# Designing a nanobody against an Aerococcus DUF2316 protein

The binder covers a mostly helical face of a DUF2316 family protein from Aerococcus, where aromatic and aliphatic side chains lie among acidic and basic ones. All structures and binding changes here come from computational prediction, not from experiments.

Target sequence (possibly one domain of the protein): MSLTYSQQKATIREFQEAVMRSNLTIQEIAGDFKTSQKRIDAILNLQPLGIEEPWILKECLNEKITDQGNSPVKFTALRGDYHQYGFLNSSRIG

Starting nanobody: DVQLVESGGGLVQPGGSLRLSCAASESFSGVDLRAWYRQGPGEQRELVAVITRRGTAFYADSVKGRFTISRDNAKNMVYLLMSNLRPEDTAVYYCNRYWDAPWGQGTQVTVSS

Predicted starting complex, target first:
Amino acid sequence: MSLTYSQQKATIREFQEAVMRSNLTIQEIAGDFKTSQKRIDAILNLQPLGIEEPWILKECLNEKITDQGNSPVKFTALRGDYHQYGFLNSSRIG
Amino acid sequence: DVQLVESGGGLVQPGGSLRLSCAASESFSGVDLRAWYRQGPGEQRELVAVITRRGTAFYADSVKGRFTISRDNAKNMVYLLMSNLRPEDTAVYYCNRYWDAPWGQGTQVTVSS
Repeated sequence: MSLTYSQQKATIREFQEAVMRSNLTIQEIAGDFKTSQKRIDAILNLQPLGIEEPWILKECLNEKITDQGNSPVKFTALRGDYHQYGFLNSSRIG
Repeated sequence: DVQLVESGGGLVQPGGSLRLSCAASESFSGVDLRAWYRQGPGEQRELVAVITRRGTAFYADSVKGRFTISRDNAKNMVYLLMSNLRPEDTAVYYCNRYWDAPWGQGTQVTVSS
């Protein structure tokens, strides 16, 4: 998945909004995902290790927001039918 | 800690189907991501599919359209329905919590004529 510069900036702002609406700190999010704050920060700034990570984080944050009775954040670039999404077929390169 | 046990593997002909199961010893609260991974002969382990607590699924391009991940939260079960199997799908399949480090024994899937 390749995003334009404008899409990247918009997505980072949308992640900031989702974190705010979740009422969780980065530390709490990292704890819920059983990973490091550094890993969560990297995904929020579109520097993921796996191309799927921003989509997964987006869905999980919006699930958390929705669980609280709040409106989920609309992600303008990280969208589409999840049956159309896939990981890059580069896992065999390492 | 939560134990995850894979089952349902076997020998199947190309074009065939299998359903893998993953039983968890207890449920998770909060973020509860489940994943299937696989490792073929002489290959690195690869992510196959991920499913969120509410059922949103993500797939590797190599299996998209052929595999379906699903879950039954009441039973603490995760499934991988594999259809139209190909020889390159031959691998040991592992379930795990996404990003969680410990791996179980896995279940072998062999696609051969």

Numbering is sequential along each chain rather than by an antibody scheme. Each round mutates the running best, initially the starting nanobody, and is compared with it. Mutated residues always belong to the binder.

## Round 1: W99F

Trp99 in CDR3 lies against target Phe33, Thr35, Arg39, Ile43 and Glu53, hydrogen bonding to the last. Predicted binding is unchanged, and the mutation is not kept. Phenylalanine covers the same residues without the hydrogen bond, suggesting that the ring matters more than tryptophan's NH.

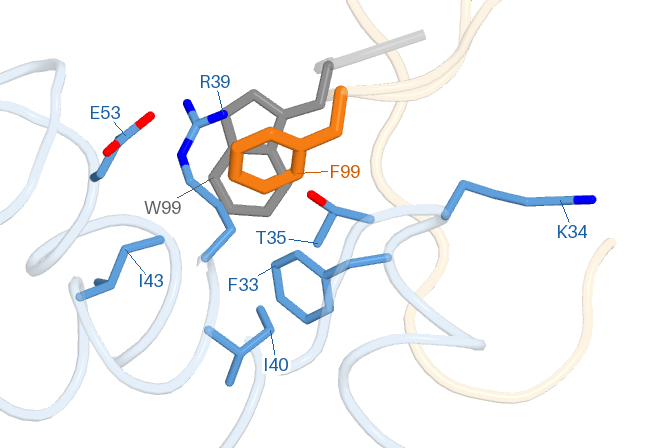
W99F near target Phe33, Arg39 and Ile43, with the old side chain gray, the new one orange and target residues blue. Each close-up shows one of several predicted models, with close polar atoms joined by dashes; only those that persist from model to model count as bonds in the text.

## Round 2: V31N + R53N

Val31 in CDR1 rests on target Asp32 and Phe33, while Arg53 in CDR2 forms a salt bridge with target Asp67. The variant is level by the score and is set aside. Asn31 keeps both neighbours and adds a backbone hydrogen bond to target Asp32, while binder Arg97 loses its bond there. The salt bridge also goes, so it may be dispensable.

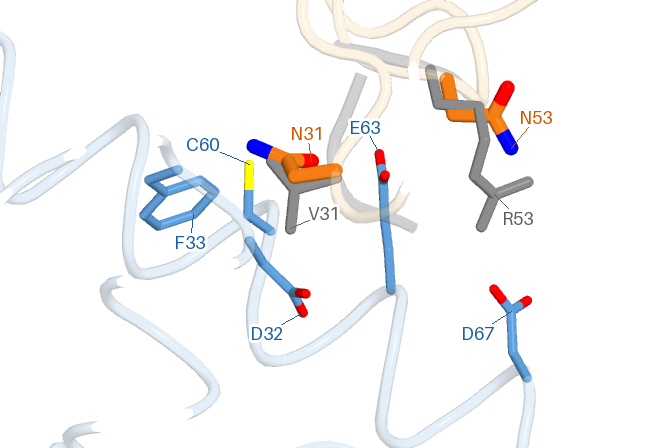
V31N + R53N with target Asp32, Phe33, Glu63 and Asp67.

## Round 3: R53K + F58N

Arg53 pairs with target Asp67, and Phe58 in CDR2 covers target Trp55, Ile56 and Glu59. This pair is predicted to bind worse and is dropped. The binder shifts, Lys53 makes no salt bridge, and Asn58 reaches target Trp55 and Tyr82 but not Ile56. A small polar group probably covers this largely hydrophobic patch poorly.

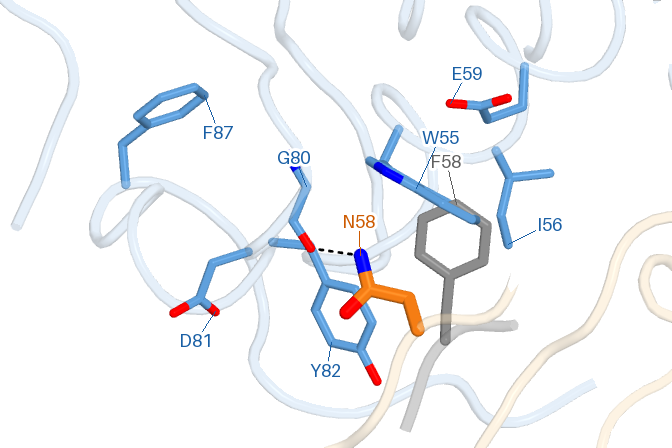
F58N beside target Trp55, Ile56, Glu59 and Tyr82.

## Round 4: R54S + Y59F + Y98I

In CDR2, Arg54 contacts target Glu63 and Thr66 and pairs with Asp67, while Tyr59 grazes target His83. Tyr98 in CDR3 hydrogen bonds to target Glu52 and leans on Ile56. The result is inferior by the score and is discarded. The pose moves, Ser54 and Phe59 make only glancing contact, and Ile98 retains just target Ile56. Losing the hydroxyl's bond to Glu52 may contribute, though no mutation is isolated.

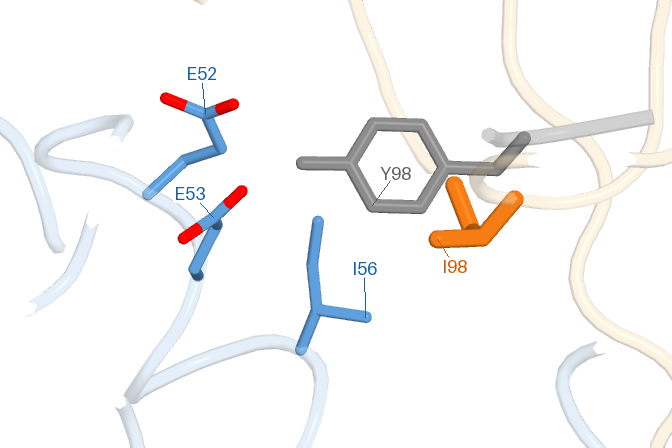
Y98I with target Glu52, Glu53 and Ile56.

## Round 5: D32Q

Binder Asp32 in CDR1 has no stable contact with the target. The mutant is predicted to bind better and becomes the running best. Gln32 packs against target Lys64, and binder Arg54 gains a backbone hydrogen bond to target Glu63, although binder Val31, Leu47 and Trp99 lose packing. Removing a negative charge near target Asp32 and Glu63 plausibly relieves repulsion.

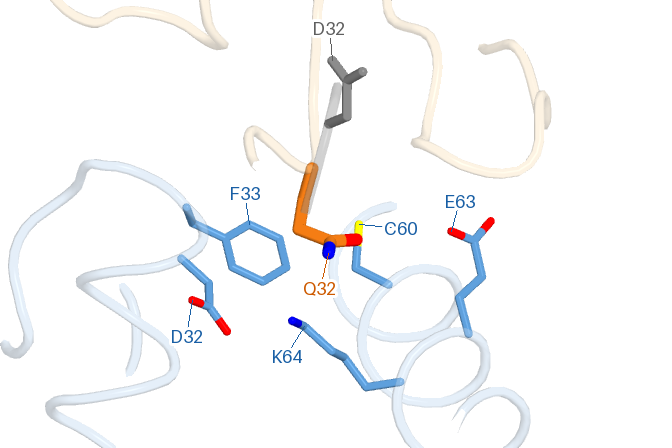
D32Q among target Asp32, Phe33, Glu63 and Lys64.

## Round 6: F58M + R97F

Phe58 now spans target Trp55, Ile56, Glu59 and Tyr82. Arg97 in CDR3 touches target Lys34, a like charge. The score is about the same, so neither mutation is retained. In a shifted pose, Met58 holds only Trp55 and Glu59 of that group, and Phe97 has no lasting contact. Relief of repulsion and a new hydrogen bond from binder Tyr37 to target Glu52 may offset the lost packing.

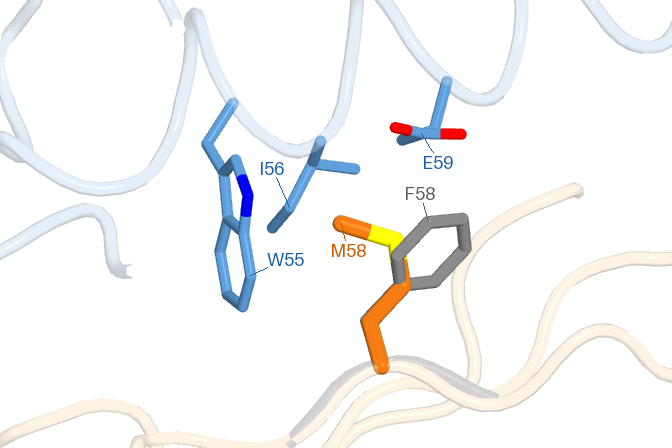
F58M with target Trp55, Ile56 and Glu59, the old binder overlaid on the new pose.

## Round 7: R54E + T56S + F58L

Arg54 binds target Glu63 and Asp67, Thr56 in CDR2 rests on target Glu59, and Phe58 covers the patch around target Trp55. Predicted binding is far worse, and the trio is rejected. No reliable pose emerges. A glutamate facing two target acids and the loss of the aromatic ring are both plausible causes.

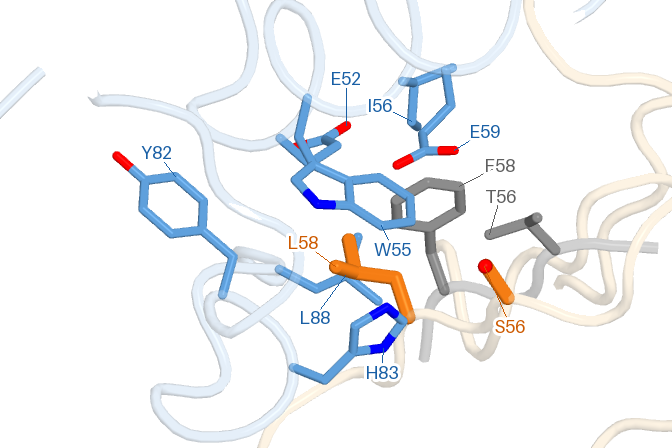
F58L and T56S near target Trp55, Ile56, Glu59 and Tyr82.

## Round 8: T56I + F58V

Thr56 and Phe58 both touch target Glu59, and the ring also reaches Trp55, Ile56 and Tyr82. Far inferior by the score, this variant is not kept. The binder moves, with its Ile56 still on target Glu59 and Val58 touching only target Ile56 and Tyr82. Valine is probably too short to span the patch.

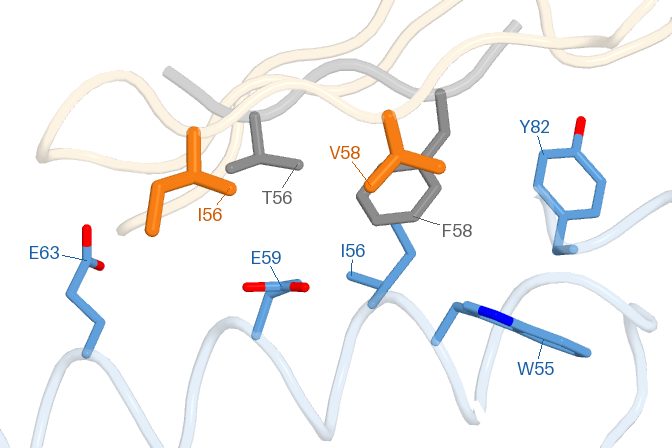
F58V and T56I with target Trp55, Ile56, Glu59 and Tyr82.

## Round 9: T56V + F58Y

Thr56, against target Glu59, loses its hydroxyl, while Phe58, on the target's Trp55 patch, gains one. The design is predicted to bind worse and is dropped. Val56 stays on Glu59. Tyr58 keeps most of the ring's contacts and hydrogen bonds to the backbone of target Trp55, but the pose shifts. Accommodating the hydroxyl may be costly, or valine may suit the acidic neighbour less well.

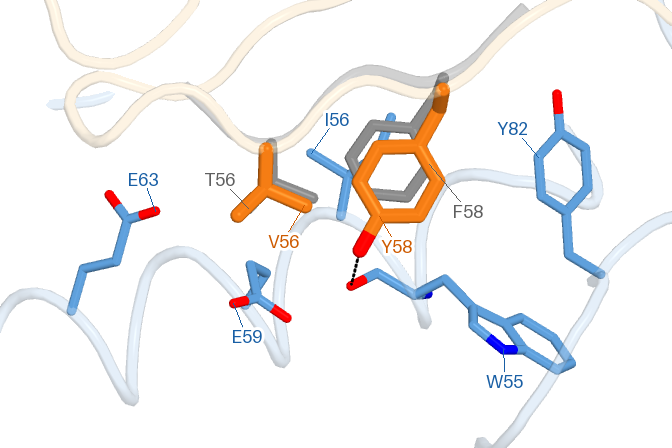
F58Y and T56V beside target Trp55, Ile56, Glu59 and Tyr82.

## Round 10: R54F + F58M + W99P

Arg54 engages target Glu63 and Asp67, Phe58 covers the target's Trp55 patch, and Trp99 now only brushes target Ile93. The combination is far inferior by the score and is discarded. Its pose is too uncertain to interpret. Since Met58 was tolerated in round 6, suspicion falls on a bulky Phe54 or on proline distorting CDR3.

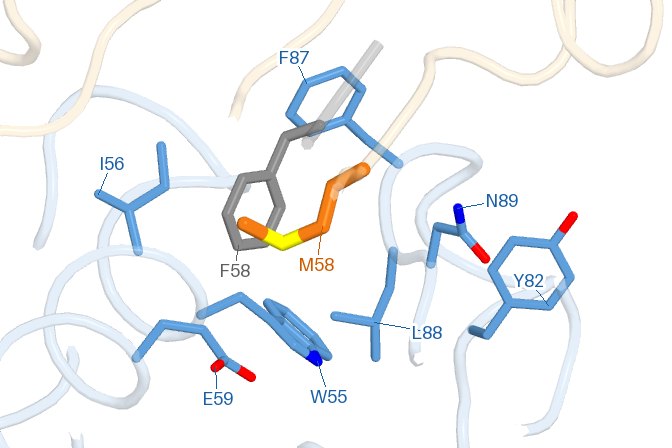
F58M near target Trp55, Ile56, Glu59 and Tyr82.

## Round 11: T56W + D100T

Thr56 sits against target Glu59, and Asp100 in CDR3 lightly touches target Lys34. Predicted binding falls sharply, so the running best stands. With no dependable pose, the cause is unclear: tryptophan may crowd CDR2's contact, or an attraction to Lys34 may be lost.

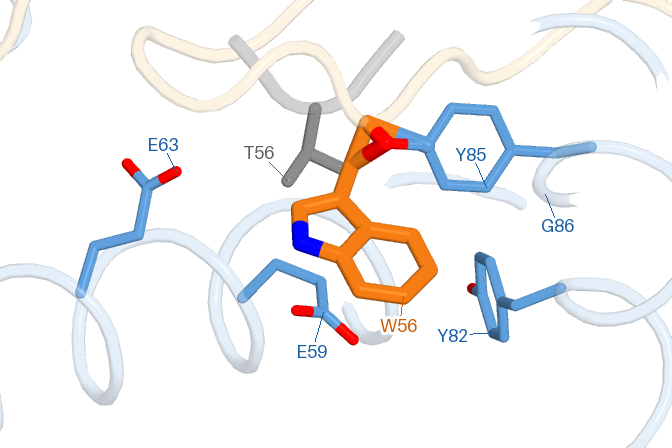
T56W with target Glu59, Glu63 and Tyr82.

## Round 12: F58K + R97K + Y98D

Phe58 covers the target's Trp55 patch, Arg97 meets target Lys34, and Tyr98 contacts target Glu52 and Ile56. This set is predicted to bind far worse and is rejected. It cannot be placed with confidence. Two rings become charged groups, and Asp98 would likely repel target Glu52.

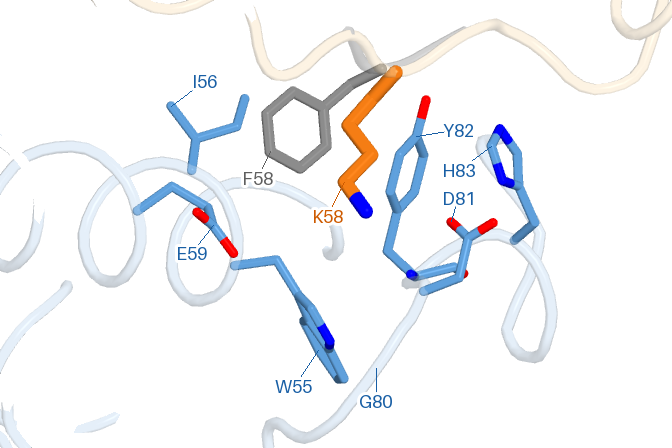
F58K near target Trp55, Ile56 and Tyr82, the variant overlaid on the earlier pose.

## Round 13: R54H + A57E + F58Q

In CDR2, Arg54 binds target Glu63 and Asp67, Ala57 grazes target Tyr82, and Phe58 lies on the Trp55 patch. The score is far inferior, and nothing carries forward. The model finds no trustworthy pose. A polar residue at 58 and an extra acid near target Glu59 could each be responsible.

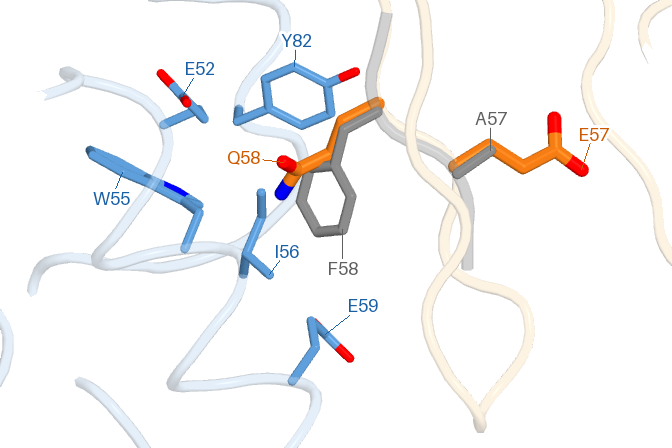
F58Q and A57E near target Trp55, Glu59 and Tyr82, the variant overlaid on the earlier pose.

## Round 14: A57G + W99F

Ala57 has only slight contact with target Tyr82, as does Trp99 with target Ile93. The pair is superior by the score and becomes the running best. Phe99 settles on target Phe33, Thr35, Arg39 and Ile43. Gly57 makes no steady contact, but binder Thr56 gains a hydrogen bond to target Glu59. W99F was neutral in round 1, when tryptophan already occupied this site, so refilling it may help here, as may glycine's flexibility.

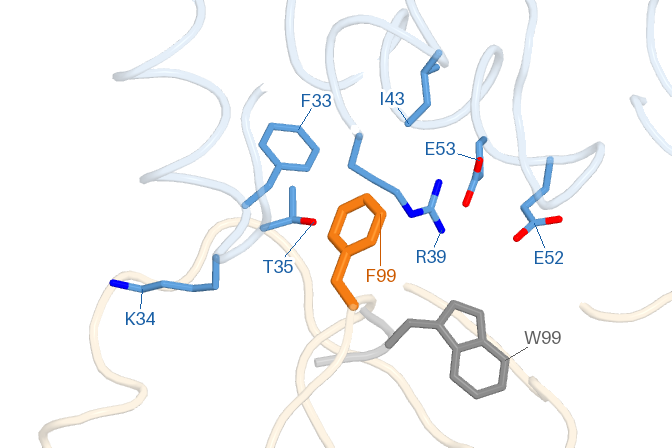
W99F with target Phe33, Thr35, Arg39 and Ile43.

## Round 15: S29A

Ser29 in CDR1 has no persistent target contact. Predicted binding holds steady, and serine is retained. Alanine is equally detached, which probably explains the indifference.

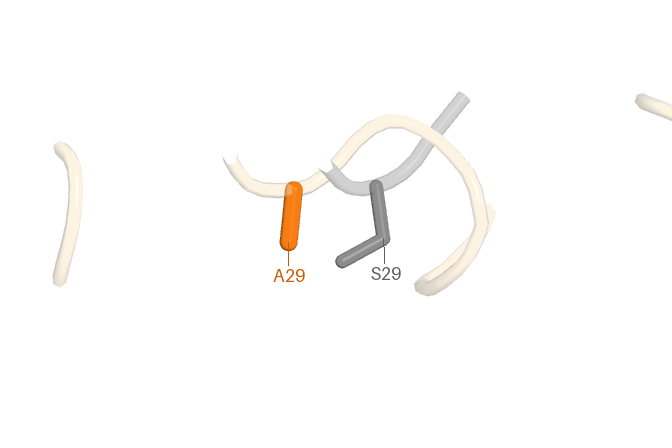
S29A, with no target residue close enough to draw.

## Round 16: Q32I + F99L

Gln32 now lies against target Phe33 and Cys60, and Phe99 occupies its site beside target Ile43. The variant is predicted to bind far worse and is dropped. Ile32 merely skims target Asp32, while Leu99 keeps target Phe33 and Thr35 but loses Arg39 and Ile43. Both replacements seem to lack reach despite being hydrophobic.

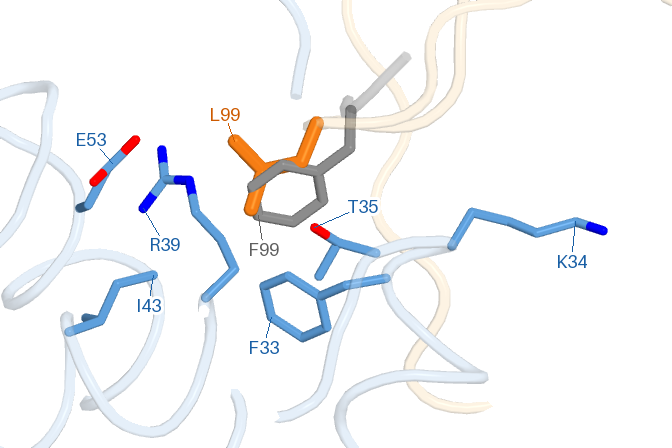
F99L among target Phe33, Thr35, Arg39 and Ile43.

## Round 17: G30N + R53M + R54G

Gly30 in CDR1 makes no stable contact, Arg53 now only grazes target Glu63, and Arg54 binds Glu63 and Asp67. Superior by the score, this design becomes the running best. Asn30 packs against target Leu24 and hydrogen bonds to target Asp32 and Lys64, while binder Ser29 and Val31 also gain contacts. Met53 stays peripheral, and Gly54 keeps the backbone bond to Glu63. The new CDR1 network likely outweighs the lost salt bridge, though the mutations are not separated.

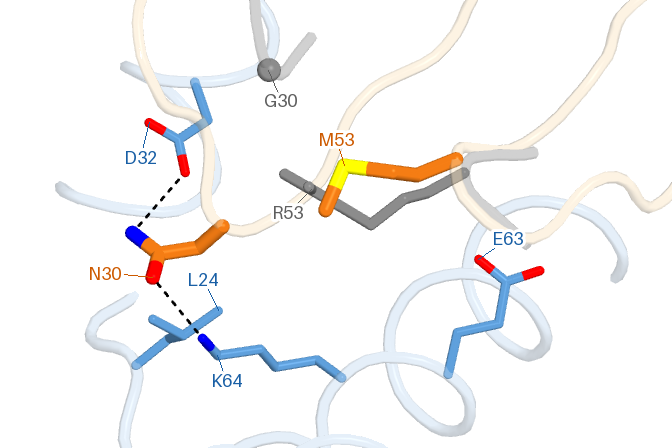
G30N and R53M with target Leu24, Asp32, Glu63 and Lys64, the old binder overlaid on the new pose.

## Round 18: F58L

Phe58 contacts target Trp55, Ile56, Glu59 and Tyr82. The mutant is predicted to bind far worse and is not kept. Leucine loses Ile56 and Tyr82, the pose shifts, and even distant binder Asn30 loses contacts. This single mutation suggests that the broad ring helps orient the whole nanobody.

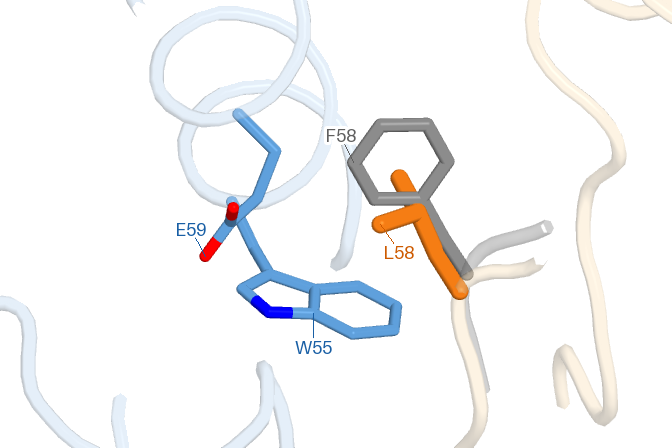
F58L with target Trp55 and Glu59, the old binder overlaid on the new pose.

## Round 19: N30K + M53E + Y59F

Asn30 bonds to target Asp32 and Lys64, while Met53 and Tyr59 brush target Glu63 and Tyr82, respectively. The outcome is far inferior by the score, leaving the running best in place. No credible pose results. Charge repulsion is a possible cause, with Lys30 near target Lys64 and Glu53 near target Glu63.

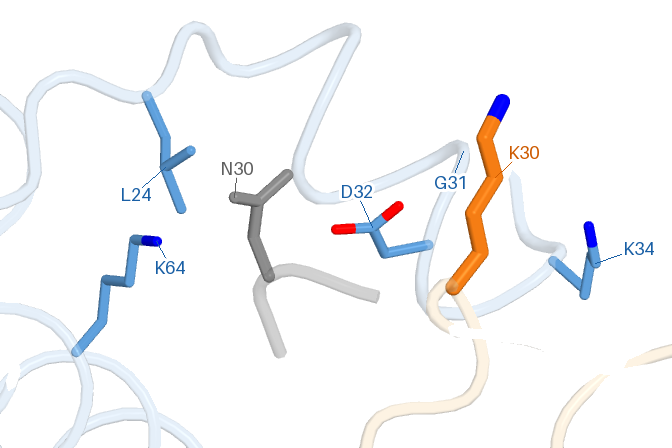
N30K near target Leu24, Asp32 and Lys64, the variant overlaid on the earlier pose.

## What the target favors

The overall best design comes from round 17 and carries G30N + D32Q + R53M + R54G + A57G + W99F. It is predicted to bind far better than the start, with a confidently modelled interface.

Final nanobody: DVQLVESGGGLVQPGGSLRLSCAASESFSNVQLRAWYRQGPGEQRELVAVITMGGTGFYADSVKGRFTISRDNAKNMVYLLMSNLRPEDTAVYYCNRYFDAPWGQGTQVTVSS

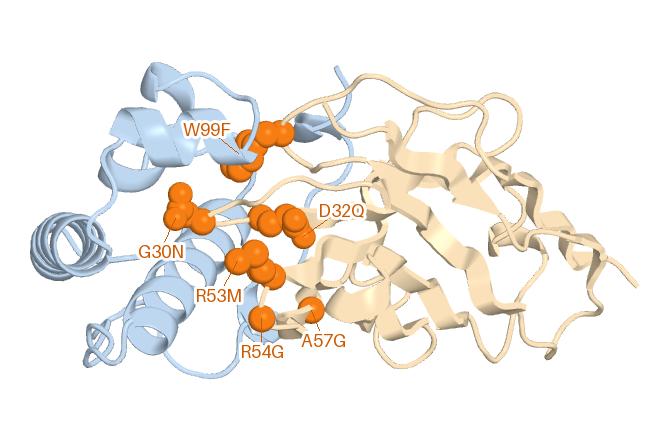
The final complex, with the target pale blue, the binder pale orange and side chains that differ from the start as orange spheres.

The predictions favor two aromatic anchors on the binder: Phe58 across target Trp55, Ile56, Glu59 and Tyr82, and Phe99 against target Phe33, Thr35, Arg39, Ile40 and Ile43. Position 58 has the clearest evidence, with methionine the only replacement tolerated, in one combination. Between the anchors, binder Leu33 and Val50 pack on target Ile56, and Tyr98 adds hydrogen bonds to target Glu52 and Glu53.

Around this core, the predictions favor neutral polar groups: Asn30 and Gln32 in CDR1, Thr52 bonding to target Glu63, and Thr56 beside target Glu59. Glycine is accommodated at binder positions 54 and 57, and salt bridges to target Asp67 appear unnecessary. They argue against shrinking either anchor to an aliphatic side chain, putting polar or charged groups at 58, or placing acids opposite the target's glutamates, although much of that evidence comes from combined mutations.